# Designing an antibody Fv against a YokE-like PH domain

The surface we are looking at is formed by a helix and the strands beside it, with hydrophobic, polar and charged side chains close together. It belongs to a YokE-like PH domain-containing protein from the Terrabacteria group.

Here is the target: MNDKVLIQIGCMYKAHLPTLIYIPGQLVLNGHTLVFKSYYTNHNPLNLDIDVKKIIRYQIRKGLLGHKLLIYYNQTWYKFSHFKANELQALVHYIDEIQAN

And here is our starting Fv: VH: QVQLVQSGAEVKKPGASVKVSCKAFGYTSTRGRVHWVRQAPGQGLEWVGWINPNKDIIRYAQKFQGRVTMTRDTSISTAYMELSRLRSDDTAVYYCARSDKGGFSDMDSWGQGTMVTVSS VL: DIQMTQSPSSVSASVGDRVTIACQASQYGLTRNNWYQQRPGKAPQLLIYKADKLASGVPSRFSGSGSGTDFTLTINSLQPEDFATYYCQQNLLSTLTFGGGTKLEIK

Folding the sequences together gives this model.
């Protein structure tokens, strides 16, 4: 069945590693699944799938690395940065709409 | 254009429950969310929650968790808000509002309000 | 939930004046801010959505601006029908919060 990509935006993902590592890639919203696709490989284990309907909360922050998005999902905070403001605004609009529908 | 018509004023005693209805008129607006917003006398607006009129999806403001229930009857285009264990500080005008065209939070149509008075 | 602080709580002005009302959110919200007008004895009405976009039928003397945590509503040439209470509103993850309101009164 066709998956409808609602948004695809570039960002950095802070991986859960002991060192400070930011992974460049894209957040892709397909249906109600938010997927981080790293630029490193197509099948790397750093990819992340988030069911938007199960996001507990999120926070938006303005920082030195640009706009940030923090998502609390599956008892874990996932951190993304380097968003353009207008693209992050569109993403959180879709998150809210998916949660409301 | 959607028109929202609410049930009439209610007078209740502390500890009772109240159920306010909000009927939509207008053949073009069966989509969007029905919000409930209250306003105590001389006070500001306070969001209570919303219900999706087409699905069983509901969100309540944290202050009202456990005391409010929102339901709907799609066959008569009506949404309901029930508030239980009433206190005197629940005295307010209760509005329904719909968000039909913009984002879910853009309340572009409002009911006339229902006065709920809670007194001993 | 988001906390919203409006200022001033009231303002006196004359017809023809320019009035600016401020709203501050406790969390960064980008341009996710709406404004409502409530005339005495009436239900609120949507004025501004997405920080700066006019709702249908709203006169161009109304404008909104801001991003992040700080938002403003401006009325450029106050008319008699504009004496009302104004509320800002923000949403985060399908929940909503209103500001405390600003009452605009005839001087």
């Amino acid at each position: 069945m066709n998956d409808k990509v609602l948004i695809q935006i570039g960002c950095m993902y802070k991986a859960h590693l002991p060192t400070l590592i930011y992974i460049p890639g894209q957040l892709v919203l397909n249906g109600h699944t938010l997927v981080f696709k790293s630029y490193y490989t197509n099948h790397n284990p750093l990819n992340l799938d988030i069911d938007v309907k199960k996001i507990i909360r999120y926070q938006i922050r303005k920082g030195l690395l640009g706009h940030k998005l923090l998502i609390y999902y599956n008892q874990t905070w996932y951190k993304f940065s380097h968003f353009k403001a207008n693209e992050l605004q569109a993403l959180v609009h879709y998150i809210d709409e998916i949660q409301a529908n | 254009q959607v028109q929202l018509v609410q049930s009439g004023a209610e007078v209740k005693k502390p500890g009772a429950s109240v159920k306010v209805s909000c009927k939509a008129f207008g053949y073009t607006s069966t989509r969007g969310r029905v919000h409930w917003v209250r306003q105590a006398p001389g006070q500001g607006l306070e969001w209570v929650g919303w219900i999706n009129p087409n699905k069983d999806i509901i969100r309540y403001a944290q202050k009202f968790q456990g005391r409010v229930t929102m339901t709907r009857d799609t066959s008569i285009s009506t949404a309901y808000m029930e508030l239980s264990r009433l206190r005197s500080d629940d005295t307010a005008v209760y509005y329904c509002a719909r968000s039909d065209k913009g984002g879910f939070s853009d309340m572009d149509s409002w009911g006339q309000g229902t006065m709920v008075t809670v007194s001993s | 939930d988001i906390q919203m602080t409006q200022s001033p709580s009231s303002v006196s002005a004359s017809v023809g004046d320019r009035v600016t009302i401020a709203c501050q959110a406790s969390q960064y919200g980008l341009t996710r801010n709406n404004w409502y007008q409530q005339r005495p004895g009436k239900a609120p009405q949507l004025l501004i959505y997405k920080a700066d976009k006019l709702a249908s039928g709203v006169p161009s003397r109304f404008s909104g601006s801001g991003s992040g945590t700080d938002f403003t509503l401006t009325i450029n040439s106050l008319q008699p029908e504009d004496f009302a209470t104004y509320y800002c509103q923000q949403n985060l993850l399908s929940t909503l919060t209103f500001g405390g309101g600003t009452k605009l009164e005839i001087k």

HC and LC mark the binder's heavy and light chains, and residues without either label belong to the target. Numbering runs sequentially along each chain rather than following an antibody scheme. Every verdict on binding comes from scoring the interface of a predicted structure, so neither structures nor outcomes are measured.

Each variant is built on, and compared with, the best design so far, which we call the template. We begin with an Fv that cannot be placed reliably on the target.

## 1. LC Asn91Gln and LC Leu93Tyr

Together, LC Asn91Gln and LC Leu93Tyr are predicted to impair binding. They lengthen an amide side chain and add an aromatic ring in CDR-L3. Neither design has a dependable position on the target, so we have no contacts to explain the result, and the template stays.

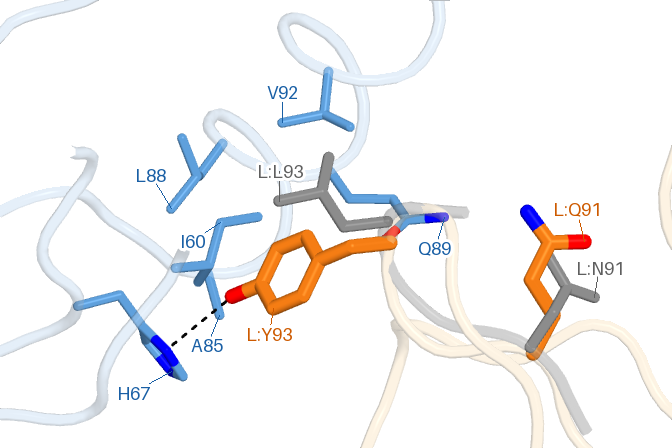
LC Leu93Tyr and LC Asn91Gln (old side chains gray, new orange) appear with target Ile60, Leu88 and Val92 (blue), the old binder laid onto the new pose. Only one of the repeated predictions is pictured each time, with dashes for its possible hydrogen bonds; the text follows the consensus of the predictions, so the two can differ.

## 2. HC Asn52Phe and LC Leu93Glu

With HC Asn52Phe and LC Leu93Glu, computed binding goes down. CDR-H2 trades an amide for a hydrophobic ring, while CDR-L3 acquires a negative charge. The placement remains uncertain, leaving the cause open, and we keep the starting design.

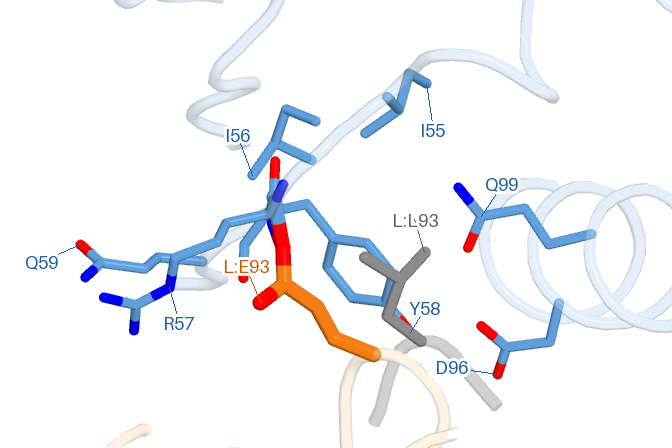
LC Leu93Glu is shown with target Arg57, Tyr58 and Asp96.

## 3. LC Leu30Phe and LC Ser94Asn

The pair LC Leu30Phe and LC Ser94Asn is predicted to improve binding, and the Fv now takes up a credible position. In CDR-L1, LC Phe30 lies against Ile60 and His67 on the target's strands and Ala85, Leu88, Gln89 and Val92 on its helix. In CDR-L3, LC Asn94 only grazes Asp96, Gln99 and Ala100.

A broad aromatic ring plausibly fills that largely hydrophobic patch better than leucine, though we cannot divide the credit between the mutations. Both enter the template.

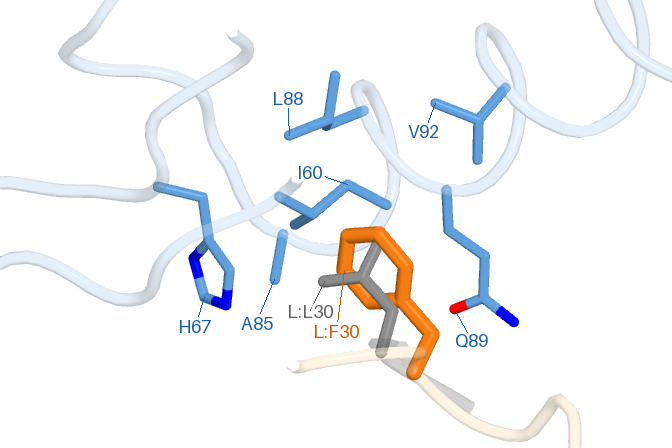
LC Leu30Phe is shown among target Ile60, His67, Ala85, Leu88, Gln89 and Val92.

## 4. LC Leu92Thr and LC Asn94Asp

Combining LC Leu92Thr with LC Asn94Asp is expected to reduce affinity sharply. In the template's CDR-L3, LC Leu92 rests on Tyr58 and LC Asn94 lies near Asp96, but the variant has no reliable pose. Threonine offers less hydrophobic surface, and aspartate could repel Asp96. Either might contribute, and we keep neither.

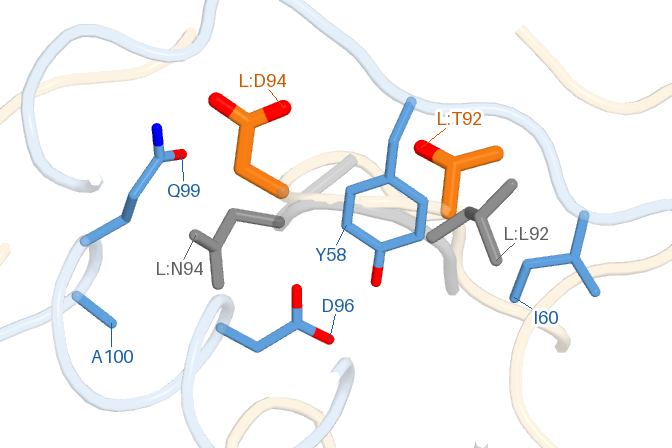
LC Asn94Asp and LC Leu92Thr are laid onto the template's pose, beside target Tyr58 and Asp96.

## 5. HC Ile57Tyr and LC Gln27Ser

Next come HC Ile57Tyr and LC Gln27Ser, a pair predicted to be very harmful. Beforehand, HC Ile57 in CDR-H2 touches the target's terminal Asn101, and LC Gln27 in CDR-L1 touches Gln59. Afterwards, the Fv cannot be positioned with confidence. Tyrosine may be too bulky or serine too short, and the template stands.

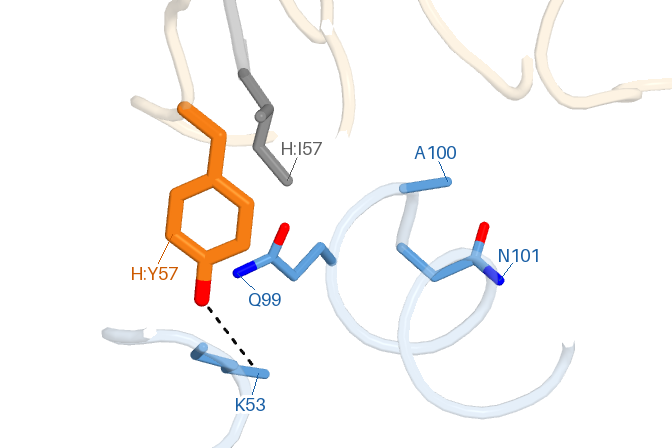
HC Ile57Tyr is shown with target Lys53, Gln99, Ala100 and Asn101.

## 6. HC Arg31Asn and LC Leu92Phe

HC Arg31Asn with LC Leu92Phe is predicted to be harmless, leaving binding about level. In CDR-H1, HC position 31 gives up a salt bridge to Glu97 and touches Asn101 instead, while LC position 92 moves its contact from Tyr58 to Ile60. Elsewhere, HC Lys55 reaches Asn101, LC Gln27 hydrogen-bonds to the Ile60 backbone, and LC Leu93 stops packing against Arg57 and Tyr58. Gains and losses may cancel, and the template is unchanged.

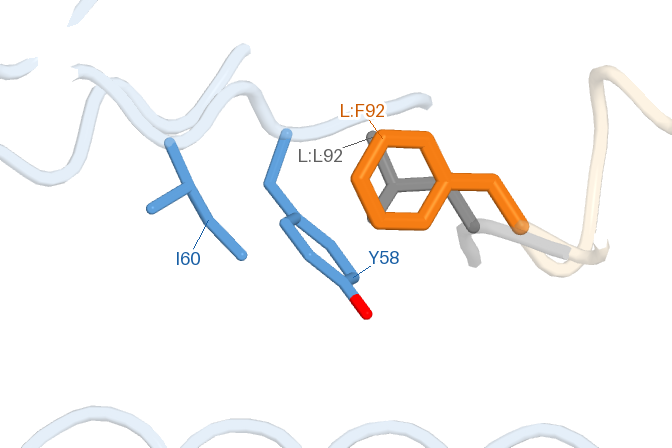
LC Leu92Phe appears beside target Tyr58 and Ile60.

## 7. HC Arg31Asp and HC Arg33Phe

When we introduce HC Arg31Asp and HC Arg33Phe, computed binding goes down steeply. In the template's CDR-H1, HC Arg31 pairs with Glu97, while HC Arg33 leans on Ala100 and hydrogen-bonds to its backbone. The variant lacks a trustworthy pose and is set aside.

We have just seen HC Arg31 replaced without net cost, so the likelier explanations are an acid facing Glu97, or a phenylalanine side chain unable to donate the hydrogen bond.

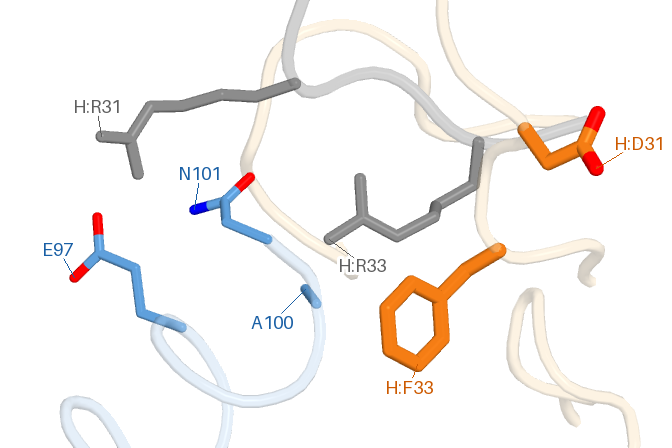
HC Arg33Phe and HC Arg31Asp are shown with target Glu97, Ala100 and Asn101.

## 8. LC Phe30Glu and LC Arg32Tyr

LC Phe30Glu plus LC Arg32Tyr is predicted to impair binding severely. The template's LC Phe30 covers the hydrophobic patch, while LC Arg32 forms a salt bridge with Asp96 and hydrogen-bonds to Tyr58 and the Val92 backbone. No convincing pose survives these CDR-L1 changes. Burying a carboxylate and removing a charge pair could both be costly, so we retain the template without knowing which matters more.

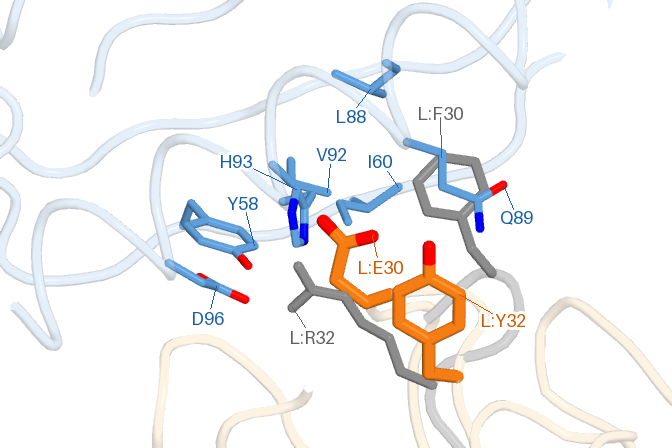
LC Phe30Glu and LC Arg32Tyr are overlaid on the template's pose, with target Tyr58, Ile60, Val92 and Asp96.

## 9. HC Ser105Gly and LC Thr31Asp

HC Ser105Gly and LC Thr31Asp are together expected to enhance affinity. HC position 105, in CDR-H3, makes no lasting target contact as either residue, and LC position 31, in CDR-L1, hydrogen-bonds to Gln89 as both. LC Gln27 gains a bond to the Ile60 backbone, while LC Phe30 loses touch with His67 and Ala85, and LC Arg32 loses its bond to Tyr58.

These contacts do not clearly explain the gain. Aspartate may accept a stronger hydrogen bond, or glycine may relax its loop. Both mutations go forward.

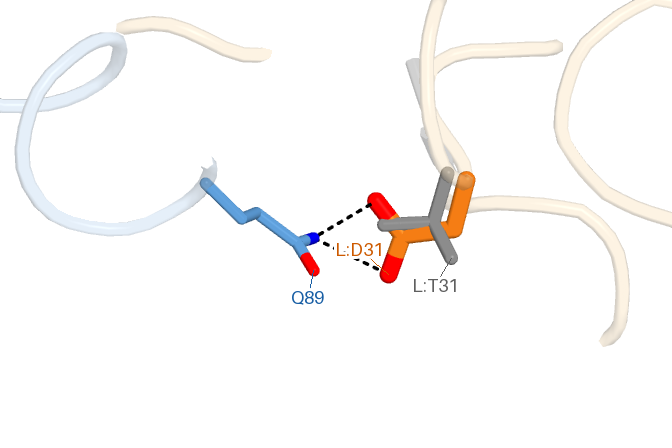
LC Thr31Asp appears beside target Gln89.

## 10. HC Asn52Tyr

On its own, HC Asn52Tyr is predicted to be very harmful. The compact amide of HC Asn52 hydrogen-bonds to the Ala100 backbone, near the end of the helix, whereas with tyrosine the whole placement becomes uncertain. A large ring probably cannot fit there and preserve that bond, which would also agree with the phenylalanine in variant 2. Asparagine stays.

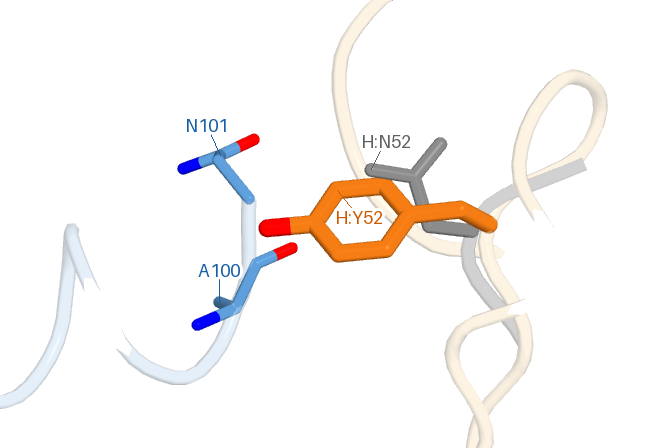
HC Asn52Tyr is laid onto the template's pose, next to target Ala100 and Asn101.

## 11. LC Gln27Met

LC Gln27Met leaves computed binding about where it is. Methionine still rests against Gln59 but gives up glutamine's hydrogen bond to the Ile60 backbone, and LC Asn94 stops packing against Asp96. That hydrogen bond therefore looks dispensable. With no clear gain, the template keeps glutamine.

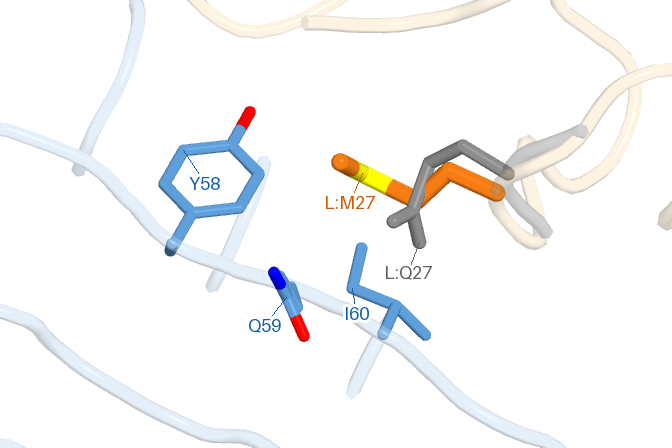
LC Gln27Met is shown alongside target Tyr58, Gln59 and Ile60.

## 12. HC Arg59Lys and LC Asn94Ser

Pairing HC Arg59Lys with LC Asn94Ser is expected to reduce affinity. HC position 59, in CDR-H2, stays peripheral, brushing Gln99 and now Ile56. LC Asn94 packs against Asp96 and bonds to its backbone, whereas serine only skims that region. HC Arg33 and HC Phe104 gain packing on the helix, but hydrogen bonds from HC Gly103 to Glu97 and LC Gln27 to Ile60 disappear.

Serine may be too short to reach the Asp96 backbone, although its effect is not isolated. We take neither mutation.

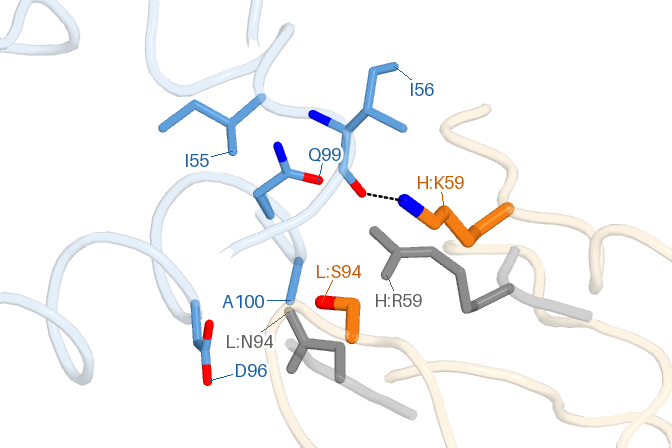
LC Asn94Ser and HC Arg59Lys appear with target Ile56, Asp96, Gln99 and Ala100.

## 13. LC Leu93Gln

With LC Leu93Gln, computed binding goes up substantially. Like leucine, glutamine lies against Arg57 and Tyr58 and uses its own backbone to hydrogen-bond with Tyr58 and Asp96. Its side-chain amide adds a bond to the Tyr58 backbone, while the link from HC Gly103 to Glu97 is lost.

Here the credit belongs to a single mutation, which joins the template. The likely reason is that glutamine satisfies a polar group on the strand without sacrificing packing or adding charge.

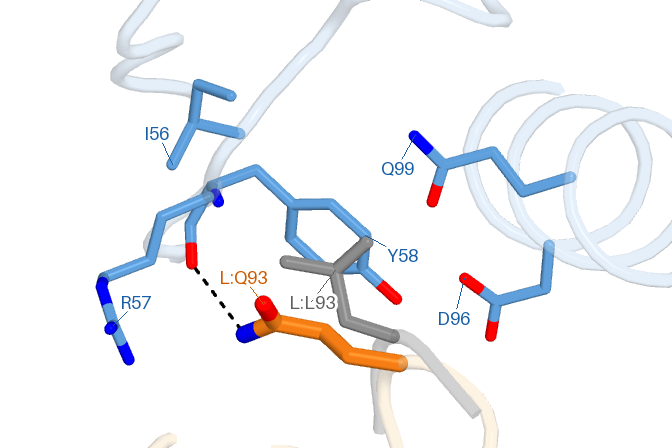
LC Leu93Gln is shown with target Arg57, Tyr58 and Asp96.

## 14. LC Gly29Ser

LC Gly29Ser is predicted to be harmless, with no real benefit. Neither residue holds a contact with the target from this spot in CDR-L1, which probably explains the tolerance. Elsewhere, HC Phe104 meets His93 and LC Gln27 loses its bond to the Ile60 backbone. We keep glycine.

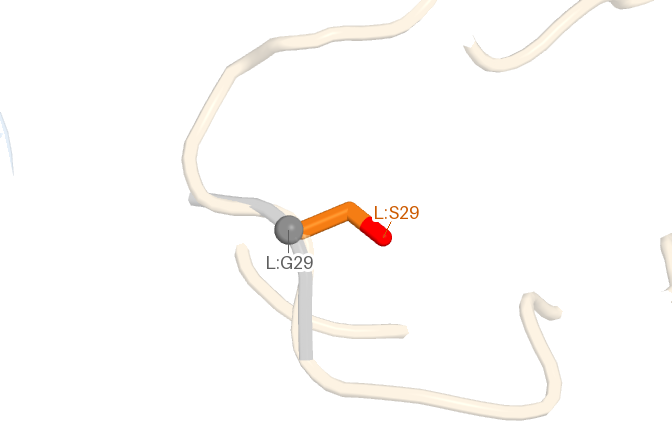
LC Gly29Ser is shown with no target residue close enough to draw.

## 15. LC Phe30Met and LC Leu92Tyr

The combination of LC Phe30Met and LC Leu92Tyr is predicted to impair binding. Methionine covers much of the same patch, adding His67 and Ala85 but losing Val92. Tyrosine replaces leucine's packing against Tyr58 with hydrogen bonds to the backbones of Tyr58 and Ile60. The HC gains contacts with Asn101 and His93, but LC Gln27 lets go of Gln59 and Ile60, and the LC Gln93 backbone loses its bond to Tyr58.

The new contacts apparently fail to repay what is disturbed, and the template stands.

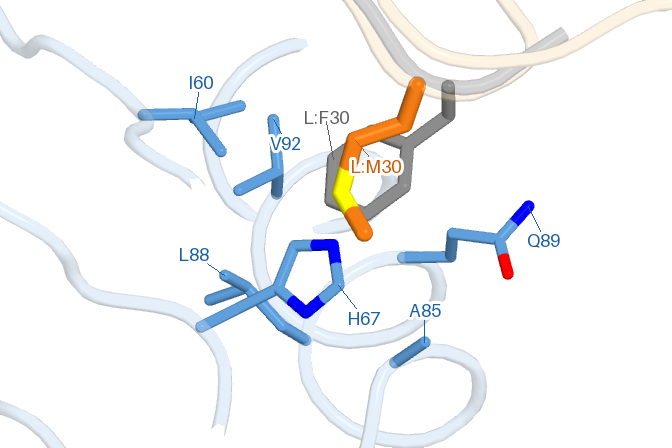
LC Phe30Met appears among target Ile60, His67, Ala85, Leu88, Gln89 and Val92.

## 16. HC Trp50Ser and LC Leu92Lys

HC Trp50Ser with LC Leu92Lys is expected to reduce affinity greatly. In CDR-H2, HC Trp50 rests on Ala100, a contact serine does not maintain, while lysine still lies against Tyr58. The binder shifts: HC Arg33 meets Ala100 and HC Asn52 engages Asn101, as HC Ile57 leaves Asn101 and LC Gln27 leaves the strand. The missing tryptophan ring, the new charge at a packing site, or both could be responsible. Neither mutation is kept.

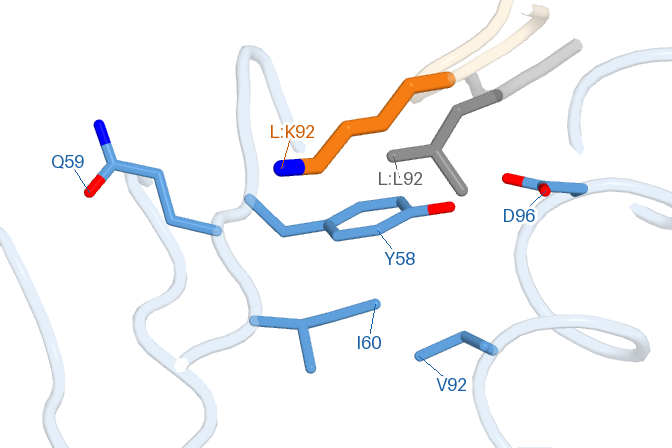
LC Leu92Lys is shown with target Tyr58, Ile60, Val92 and Asp96.

## 17. HC Phe104Asp

After HC Phe104Asp, computed binding is essentially unchanged. Exchanging a ring for an acid is chemically drastic, but neither side chain engages the target consistently from this CDR-H3 position, which may be why it matters so little. The template keeps phenylalanine.

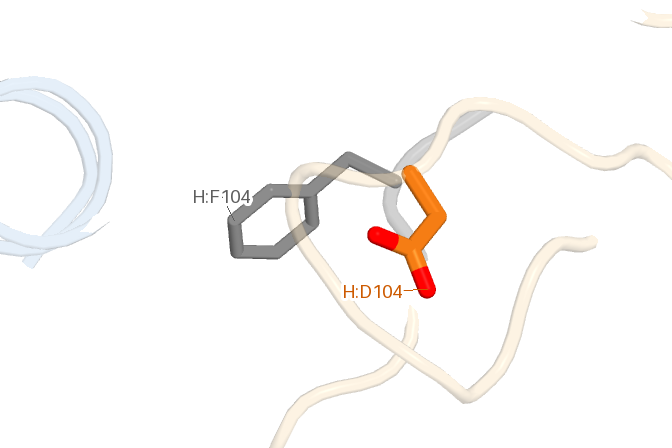
HC Phe104Asp is shown without target residues, as none is near enough to draw.

## The resulting design and what the target wants

Our best design is variant 13, carrying HC Ser105Gly, LC Leu30Phe, LC Thr31Asp, LC Leu93Gln and LC Ser94Asn. It is predicted to bind far better than the starting Fv, with moderate confidence in the modelled interface.

Here is its sequence: VH: QVQLVQSGAEVKKPGASVKVSCKAFGYTSTRGRVHWVRQAPGQGLEWVGWINPNKDIIRYAQKFQGRVTMTRDTSISTAYMELSRLRSDDTAVYYCARSDKGGFGDMDSWGQGTMVTVSS VL: DIQMTQSPSSVSASVGDRVTIACQASQYGFDRNNWYQQRPGKAPQLLIYKADKLASGVPSRFSGSGSGTDFTLTINSLQPEDFATYYCQQNLQNTLTFGGGTKLEIK

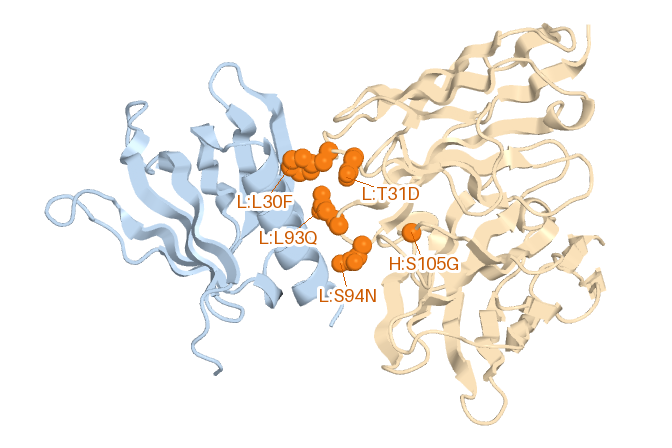
The whole complex shows the target in pale blue and the binder in pale orange, with side chains that differ from the start as orange spheres.

The predictions favor an interface carried mainly by the LC. They favor an aromatic LC Phe30 against Ile60, Leu88, Gln89 and Val92, and a hydrophobic LC Leu92 against Tyr58, with LC Tyr28 nearby on Ile60, Lys62 and His67. Around that packing, LC Asp31 bonds to Gln89, positive LC Arg32 pairs with Asp96, and the neutral amides of LC Gln93 and LC Asn94 reach the backbones of Tyr58 and Asp96. Of these, LC Gln93 has the most direct support.

At the end of the helix, they favor hydrophobic packing from HC Trp50 and HC Ile57, and a compact amide at HC position 52. LC positions 27 and 29 and HC position 104 tolerate at least some change.

What the predictions discourage most clearly is a bulky ring at HC position 52. More tentatively, since the mutations come in pairs, they argue against removing HC Trp50, HC Arg33 or LC Arg32, placing acids next to Asp96 or Glu97, and putting charge at LC positions 30 and 92, where this target appears to want hydrophobic contact.